Engineer: The target is the DUF3077 domain-containing protein from Pseudomonas abietaniphila.

Target sequence: MVTLNEEPFLPSAALDAAEKALKNLRSCISPTQALHTSIAVEDTVKGLKLSGVITDEQAKRLYLLFETTLEIMLRDLAGKEDGPRQFP

Starting minibinder: PPSEEDLEIVNVVFFPDDDLDYFVDVVREIIENNGSAGLSEDEIEDILRMLIKDYFPGLPPYIVEYLVRKVIRRVLA

This is the structural model for those sequences.
């Protein structure tokens, strides 16, 4: 039995995997590449959760981070077509 | 230049919250109506995939998969 209350923000191995995944996603130059990469990144998070490296709550936070990152990237690409998003 | 697939991806990623909530509510109703004899996660995903394909005819399968995952995460949240 290990102590259950010592899970910080993310374990080191999970943090490293998440940082690499985020870098991969942010380096994409097209929506197609970004979506394929996002699916692969989500599979990595699922693997970390199923292997017990991260908790369900940590997995939820990572899914949100990567989904938000994808949306920001795609909004920047789409925003060039629609202009500023501050339209009423 | 953006392809048709690129535009489909943008439309799915920014799927309006009201329409997304509709799919979430439908899936939740299916789960609750089946009680203890409920569907597995795989079976729920299959039903959701069919609903999304009906709503977005001709959408590439990997894009359908993305939207399925998005809905399921919200259902389980």
């Amino acid at each position: 039995m290990v102590t259950l209350n010592e899970e910080p923000f993310l374990p080191s191995a999970a943090l490293d995997a998440a940082e690499k995944a985020l870098k991969n996603l942010r380096s994409c130059i097209s929506p197609t590449q970004a979506l394929h990469t996002s699916i692969a990144v989500e599979d990595t998070v699922k693997g970390l959760k199923l292997s017990g490296v991260i908790t369900d709550e940590q997995a939820k936070r990572l899914y949100l981070l990567f989904e938000t990152t994808l949306e920001i990237m795609l909004r920047d690409l789409a925003g060039k077509e629609d202009g500023p998003r501050q339209f009423p | 230049p953006p392809s048709e697939e690129d535009l489909e991806i943008v439309n799915v990623v920014f799927f309006p919250d009201d329409d997304l909530d509709y799919f979430v509510d439908v899936v939740r109703e299916i789960i609750e109506n089946n009680g203890s004899a409920g569907l597995s996660e795989d079976e729920i995903e299959d039903i959701l995939r069919m609903l999304i394909k009906d709503y977005f005819p001709g959408l590439p399968p990997y894009i359908v998969e993305y939207l399925v995952r998005k809905v399921i995460r919200r259902v389980l949240a």

Analyst: All structures and outcomes here are computed predictions, not experimental measurements.

Engineer: What does Asn33Glu + Tyr62Phe + Ile63Val do to the binder?

Analyst: It is predicted to bind much worse. In the binder's fourth helix, Phe62 keeps tyrosine's contacts with target Leu35, His36 and Ile39 and adds Thr32, but the shorter Val63 only grazes Leu35. Position 33 makes no lasting target contact either way. Thinner packing on Leu35 may contribute, though no replacement is isolated.

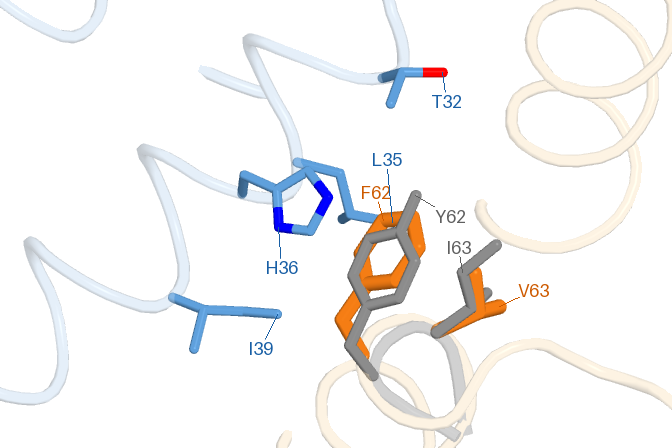
Tyr62Phe + Ile63Val beside target Thr32, Leu35, His36 and Ile39, with old side chains gray, new ones orange and target residues blue. Throughout, dashed lines are the polar contacts of just the one model drawn; the description keeps to bonds found in a majority of the models.

Engineer: Back on the starting design, what about Glu5Leu + Ile9Leu + Ile63Met?

Analyst: Predicted affinity decreases sharply, and no reliable binding arrangement emerges. Originally, binder Ile9 in the first helix rests on target Pro31, Thr32 and Leu35, binder Ile63 also meets Leu35, and Glu5 brushes Thr32. Both isoleucine replacements stay hydrophobic, so shape may matter here.

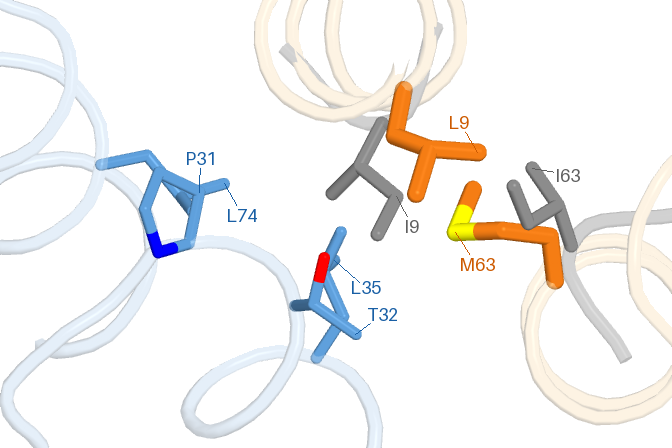
Ile9Leu + Ile63Met near target Pro31, Thr32, Leu35 and Leu74.

Engineer: And Leu51Ala + Tyr62Phe + Ile63Val?

Analyst: This variant is predicted to be very harmful. Binder Phe62 again adds target Thr32, and this time Val63 stays against Leu35, while binder Lys70 loses its salt bridge to target Glu71. Position 51, in the third helix, has no stable target contact, although alanine could loosen the binder's own fold. The contacts alone do not explain so large a drop.

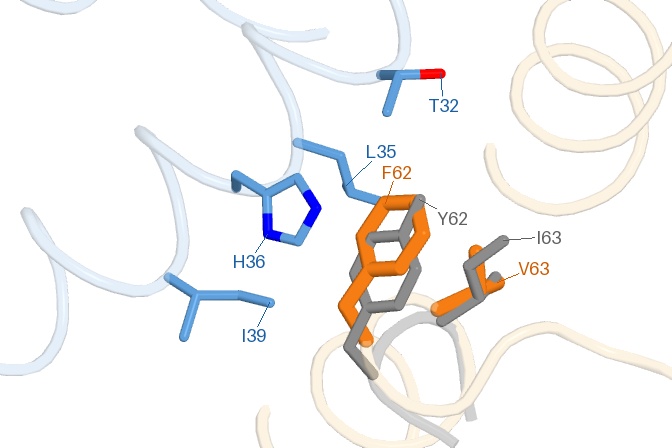
Tyr62Phe + Ile63Val with target Thr32, Leu35, His36 and Ile39.

Engineer: How does Asp6Asn + Tyr66Gln fare?

Analyst: It is predicted to destabilize the complex severely, leaving its geometry uncertain. Binder Asp6 sits against target Pro31 and hydrogen-bonds to Thr32, including its backbone, while binder Tyr66 covers target Leu35 and Leu70. Neutral asparagine may accept those bonds more weakly, and polar glutamine is probably a poor partner for leucines.

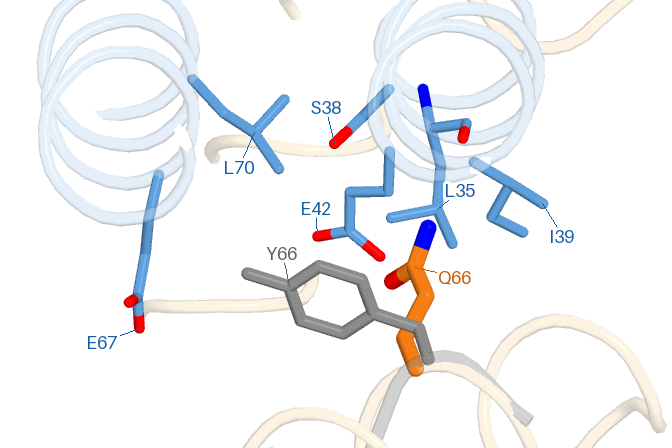
Tyr66Gln near target Leu35, Ile39 and Leu70, with the variant superimposed on the earlier design's pose.

Engineer: What happens with Leu7Trp + Arg69Lys?

Analyst: Predicted binding is far worse, with no dependable placement on the target. Binder Leu7 has no lasting target contact, but Arg69 forms salt bridges with target Glu42 and Asp43 and a hydrogen bond to the Ile39 backbone. Lysine keeps the charge yet lacks the broad guanidinium group that may let arginine serve them all. The bulky Trp7 could also contribute.

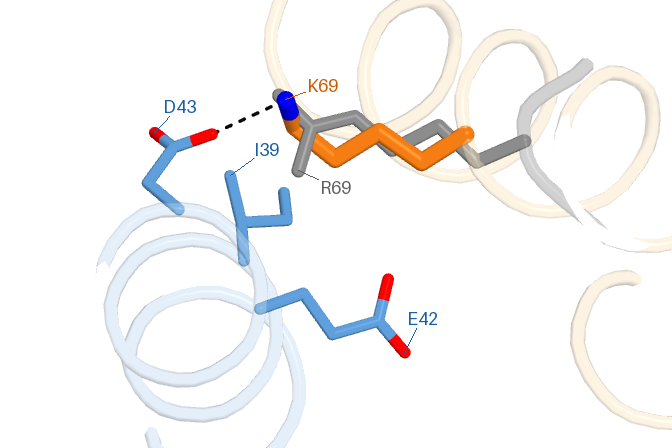
Arg69Lys beside target Ile39, Glu42 and Asp43.

Engineer: What about Leu7Arg + Val13His + Phe14Lys?

Analyst: Predicted affinity falls steeply, and the binder finds no convincing position. In its first helix, the original Val13 lies on target Leu70, Glu71 and Leu74, and Phe14 on Glu71, Leu74 and Arg75. Polar replacements probably cover Leu74 poorly, and lysine could be repelled by Arg75.

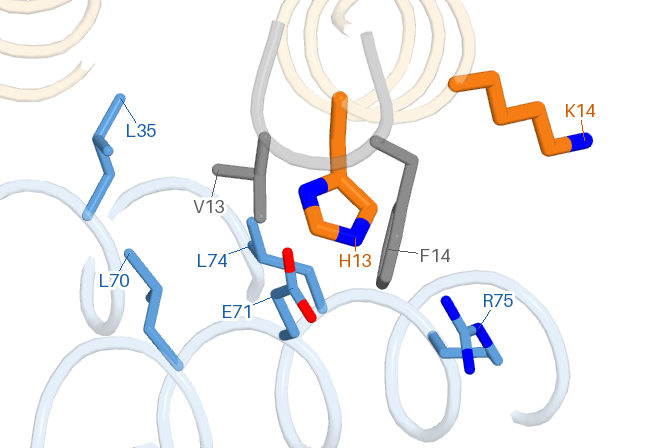
Val13His + Phe14Lys near target Leu70, Glu71, Leu74 and Arg75.

Engineer: And Val13Tyr + Phe14Arg + Arg69Lys?

Analyst: The combination is predicted to be strongly harmful, again without a trustworthy structure. It alters both the packing around target Leu74 and the bonds to Glu42 and Asp43. Tyrosine may be too large for the binder's valine site, and Arg14 would put positive charge near target Arg75, but their effects cannot be separated.

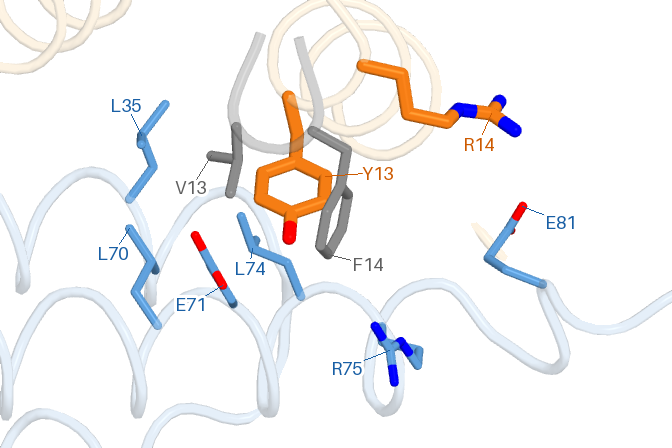
Val13Tyr + Phe14Arg near target Leu70, Glu71, Leu74 and Arg75.

Engineer: What comes of Pro2Trp + Asp17Glu + Tyr62Phe?

Analyst: This variant is predicted to bind better and becomes the best design so far. Pro2, in the binder's opening loop, only skims target Glu81, whereas tryptophan spreads across Pro31, Leu77, Ala78, Glu81 and Phe87. Burying that largely nonpolar patch is a plausible source of the gain. Binder Phe62 trades target Ile39 for Thr32, and Tyr66 picks up Ile39. Position 17 makes no stable contact. Binder Lys70 loses target Glu71 here too, so that bridge seems dispensable.

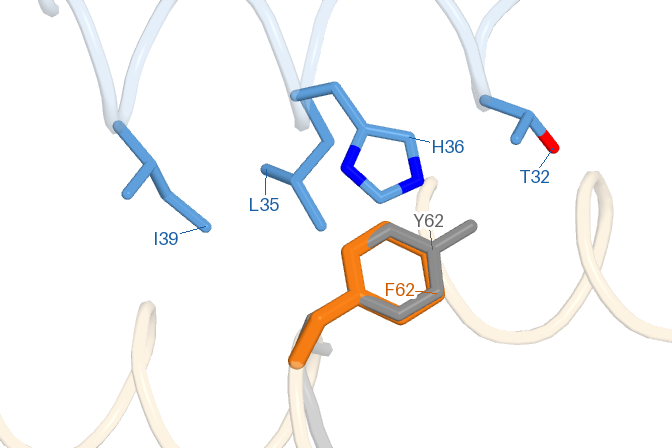
Tyr62Phe beside target Thr32, Leu35, His36 and Ile39.

Engineer: On that design, what does Pro1Ser + Ile9Val + Tyr66Trp do?

Analyst: Predicted affinity increases, and all three replacements carry forward. Binder Trp66 meets target Leu35, Ile39 and Leu70 as tyrosine does, and its larger ring may cover them more fully. Val9 keeps target Pro31 and Leu35 but gives up Thr32, and Ser1, like proline, only brushes Glu81. Binder Val10 also gains Pro31, and Lys70 settles against Glu67. No single replacement can take the credit.

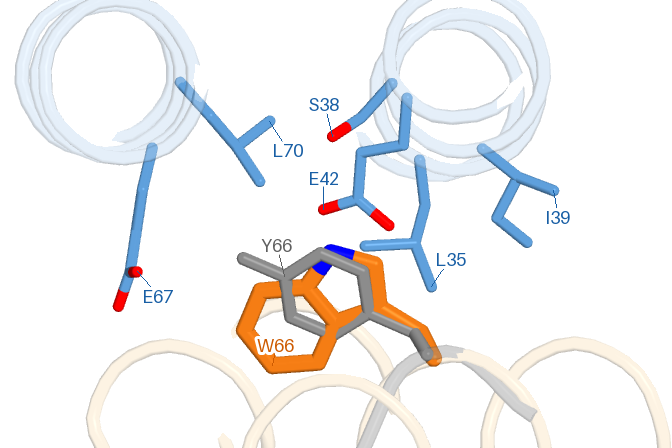
Tyr66Trp among target Leu35, Ile39 and Leu70.

Engineer: From there, how about Ser1Met + Trp2Val + Lys70Pro?

Analyst: It is predicted to destabilize the complex greatly, and no credible arrangement remains. Valine is probably too small to span the target patch from Pro31 to Glu81 that binder Trp2 covers. Proline removes the charge that pairs with target Glu67 and may also kink the binder's fourth helix.

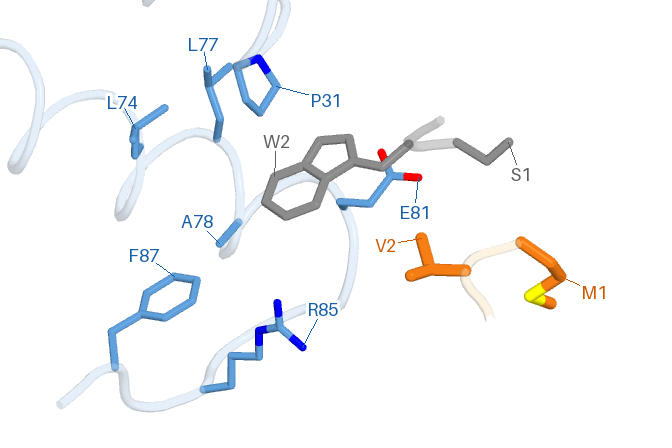
Ser1Met + Trp2Val near target Pro31, Leu77, Ala78 and Glu81, with the variant overlaid on the earlier design's pose.

Engineer: And Trp2Tyr + Trp66Leu + Lys70Tyr?

Analyst: Compared with the best design so far, it is predicted to bind far worse, with its position unresolved. Both binder tryptophans shrink, probably leaving less cover for target Pro31 and Leu77 at one site and Leu35, Ile39 and Leu70 at the other. Tyr70 also cannot form a salt bridge with target Glu67.

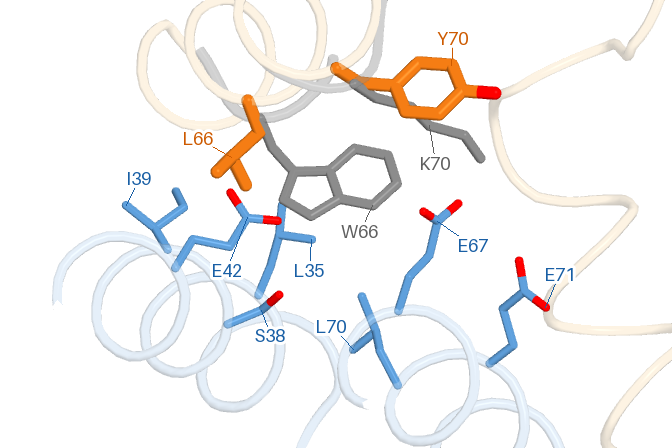
Trp66Leu + Lys70Tyr near target Leu35, Ile39, Glu67 and Leu70, with the variant placed on the earlier design's pose.

Engineer: What does Trp2Arg + Lys70Thr give?

Analyst: A large decrease in predicted affinity, and the binder docks differently. Its Arg2 forms a salt bridge with target Glu19, outside the tryptophan's patch, while Thr70 leaves target Glu67 and just grazes Leu64. The new ion pair apparently does not compensate for the lost contacts.

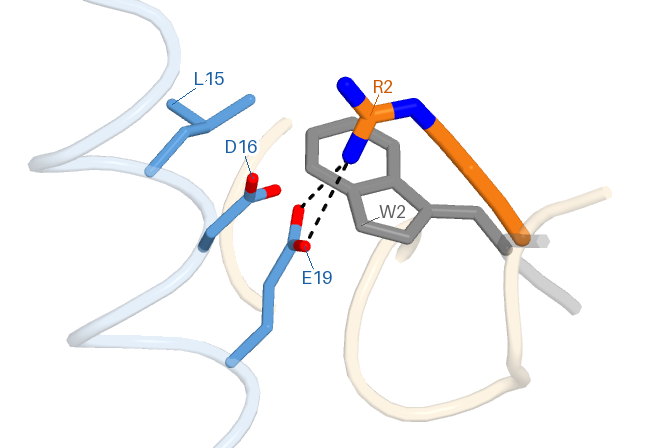
Trp2Arg near target Leu15, Asp16 and Glu19, with the old binder superimposed on the new pose.

Engineer: What about Ser1Tyr + Lys70Phe?

Analyst: The pair is predicted to be very harmful, and yields no reliable complex. Binder Ser1 hardly touches the target, while Lys70 pairs with target Glu67. With Trp2 retained this time, suspicion falls more on placing an uncharged ring beside that acid, though Tyr1 is not cleared.

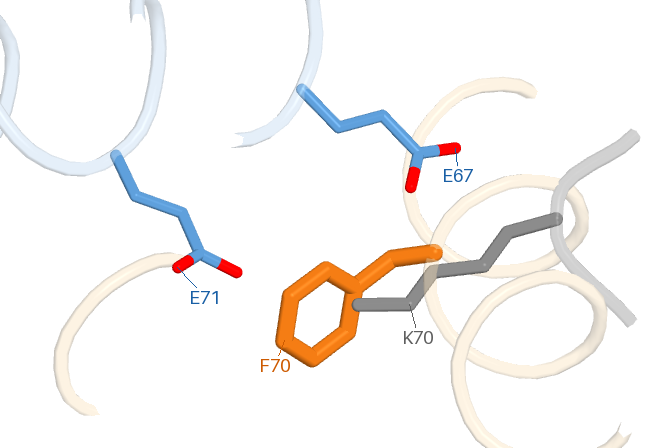
Lys70Phe beside target Glu67 and Glu71.

Engineer: How does Phe14Ile + Ile63Tyr turn out?

Analyst: It is predicted to bind much worse. Binder Ile14 keeps target Leu74 and Arg75 but loses Glu71, which binder Val13 and Lys70 now contact. Tyr63 still meets target Leu35, while neighboring Phe62 loses Thr32. The ring at 14 may fit better, or tyrosine may crowd position 63, but these modest shifts do not explain the size of the loss.

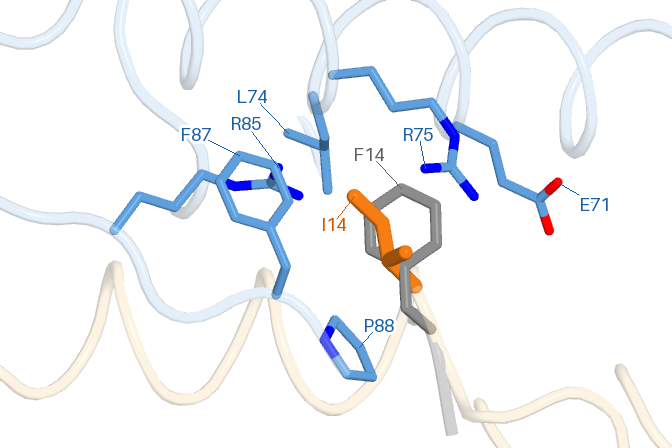
Phe14Ile beside target Glu71, Leu74 and Arg75.

Engineer: And Val10Tyr + Leu76Lys?

Analyst: These replacements are predicted to stabilize the complex, and both enter the best design so far. In the binder's first helix, Val10 touches target Pro31, whereas tyrosine reaches Leu74 and Ala78, plausibly extending the nonpolar cover between binder Trp2 and Phe14. Lys76 only skims target Lys60, where leucine has no lasting contact. Tyrosine looks the likelier contributor, but is not tested alone.

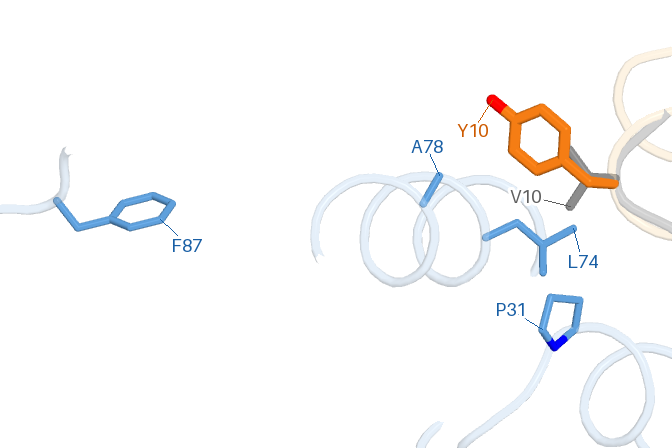
Val10Tyr near target Pro31, Leu74, Ala78 and Phe87.

Engineer: Building on that, what does Phe62Ala + Arg69Gln do?

Analyst: Predicted affinity decreases. Binder Phe62 lies across target Thr32, Leu35, His36 and Ile39, while alanine makes only glancing contact. Neutral Gln69 loses the salt bridges to target Glu42 and Asp43 and the bond to the Ile39 backbone. Binder Ile63 also leaves Leu35, and a new contact between binder Glu5 and target Thr32 apparently cannot offset all this.

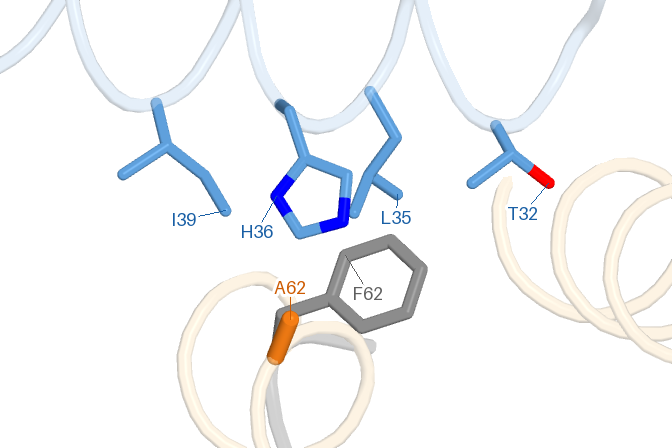
Phe62Ala beside target Thr32, Leu35, His36 and Ile39.

Engineer: What about Glu5Leu + Phe62Leu + Arg73Gly?

Analyst: That variant is predicted to bind far worse. Binder Leu5 gains packing on target Thr32, but Leu62 keeps only Leu35 and His36. Gly73 gives up arginine's salt bridges to target Glu42 and Glu67 and its contact with Tyr63, and may weaken the helix. Binder Ile63 loses target Leu35, and Trp66 and Arg69 lose Ile39, which binder Glu65 now touches. This suggests a broader loosening along the fourth helix.

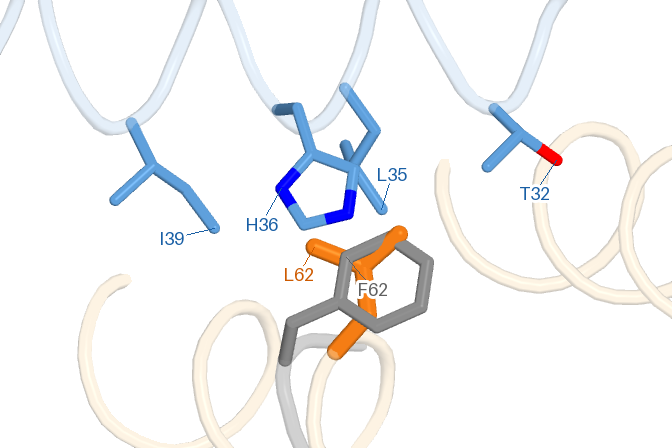
Phe62Leu beside target Thr32, Leu35, His36 and Ile39.

Engineer: Which design is best overall?

Analyst: The one carrying Pro1Ser + Pro2Trp + Ile9Val + Val10Tyr + Asp17Glu + Tyr62Phe + Tyr66Trp + Leu76Lys. It is predicted to bind far better than the start, with a confidently modelled interface.

Final sequence: SWSEEDLEVYNVVFFPEDDLDYFVDVVREIIENNGSAGLSEDEIEDILRMLIKDYFPGLPPFIVEWLVRKVIRRVKA

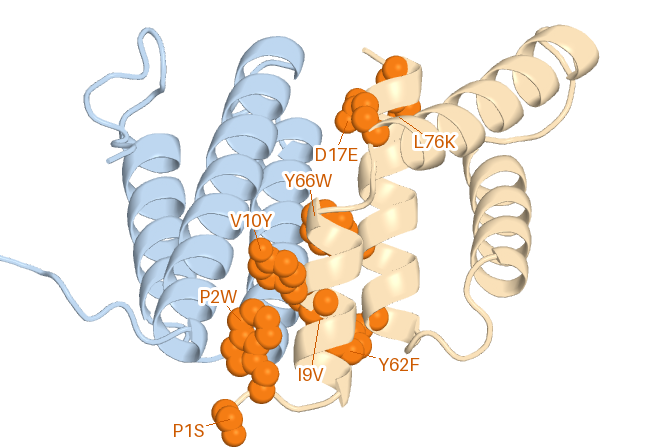
The whole final complex, with the target pale blue, the binder pale orange and side chains that differ from the start as orange spheres.

Engineer: So what does this target want from a binder?

Analyst: The predictions favor broad aromatic packing bordered by positive charge, although the replacements come in groups, so individual preferences are inferred. On the binder's opening loop and first helix, Trp2, Tyr10 and Phe14 cover target Pro31, Leu74, Leu77 and Ala78. Compact, nonpolar Val9 and Val13 fit against target Leu35 and Leu70, and Asp6 hydrogen-bonds to Thr32.

On the binder's fourth helix, the predictions favor rings at 62 and 66, with isoleucine at 63, over the target surface around Leu35 and Ile39. Binder Arg69, Lys70 and Arg73 supply positive charge for target Glu42, Asp43 and Glu67.

They argue against shrinking the aromatic residues, putting polar groups on the leucine patches, or removing those basic side chains. Even conservative replacements, such as lysine at 69 or valine at 63, appear only in variants predicted to bind worse.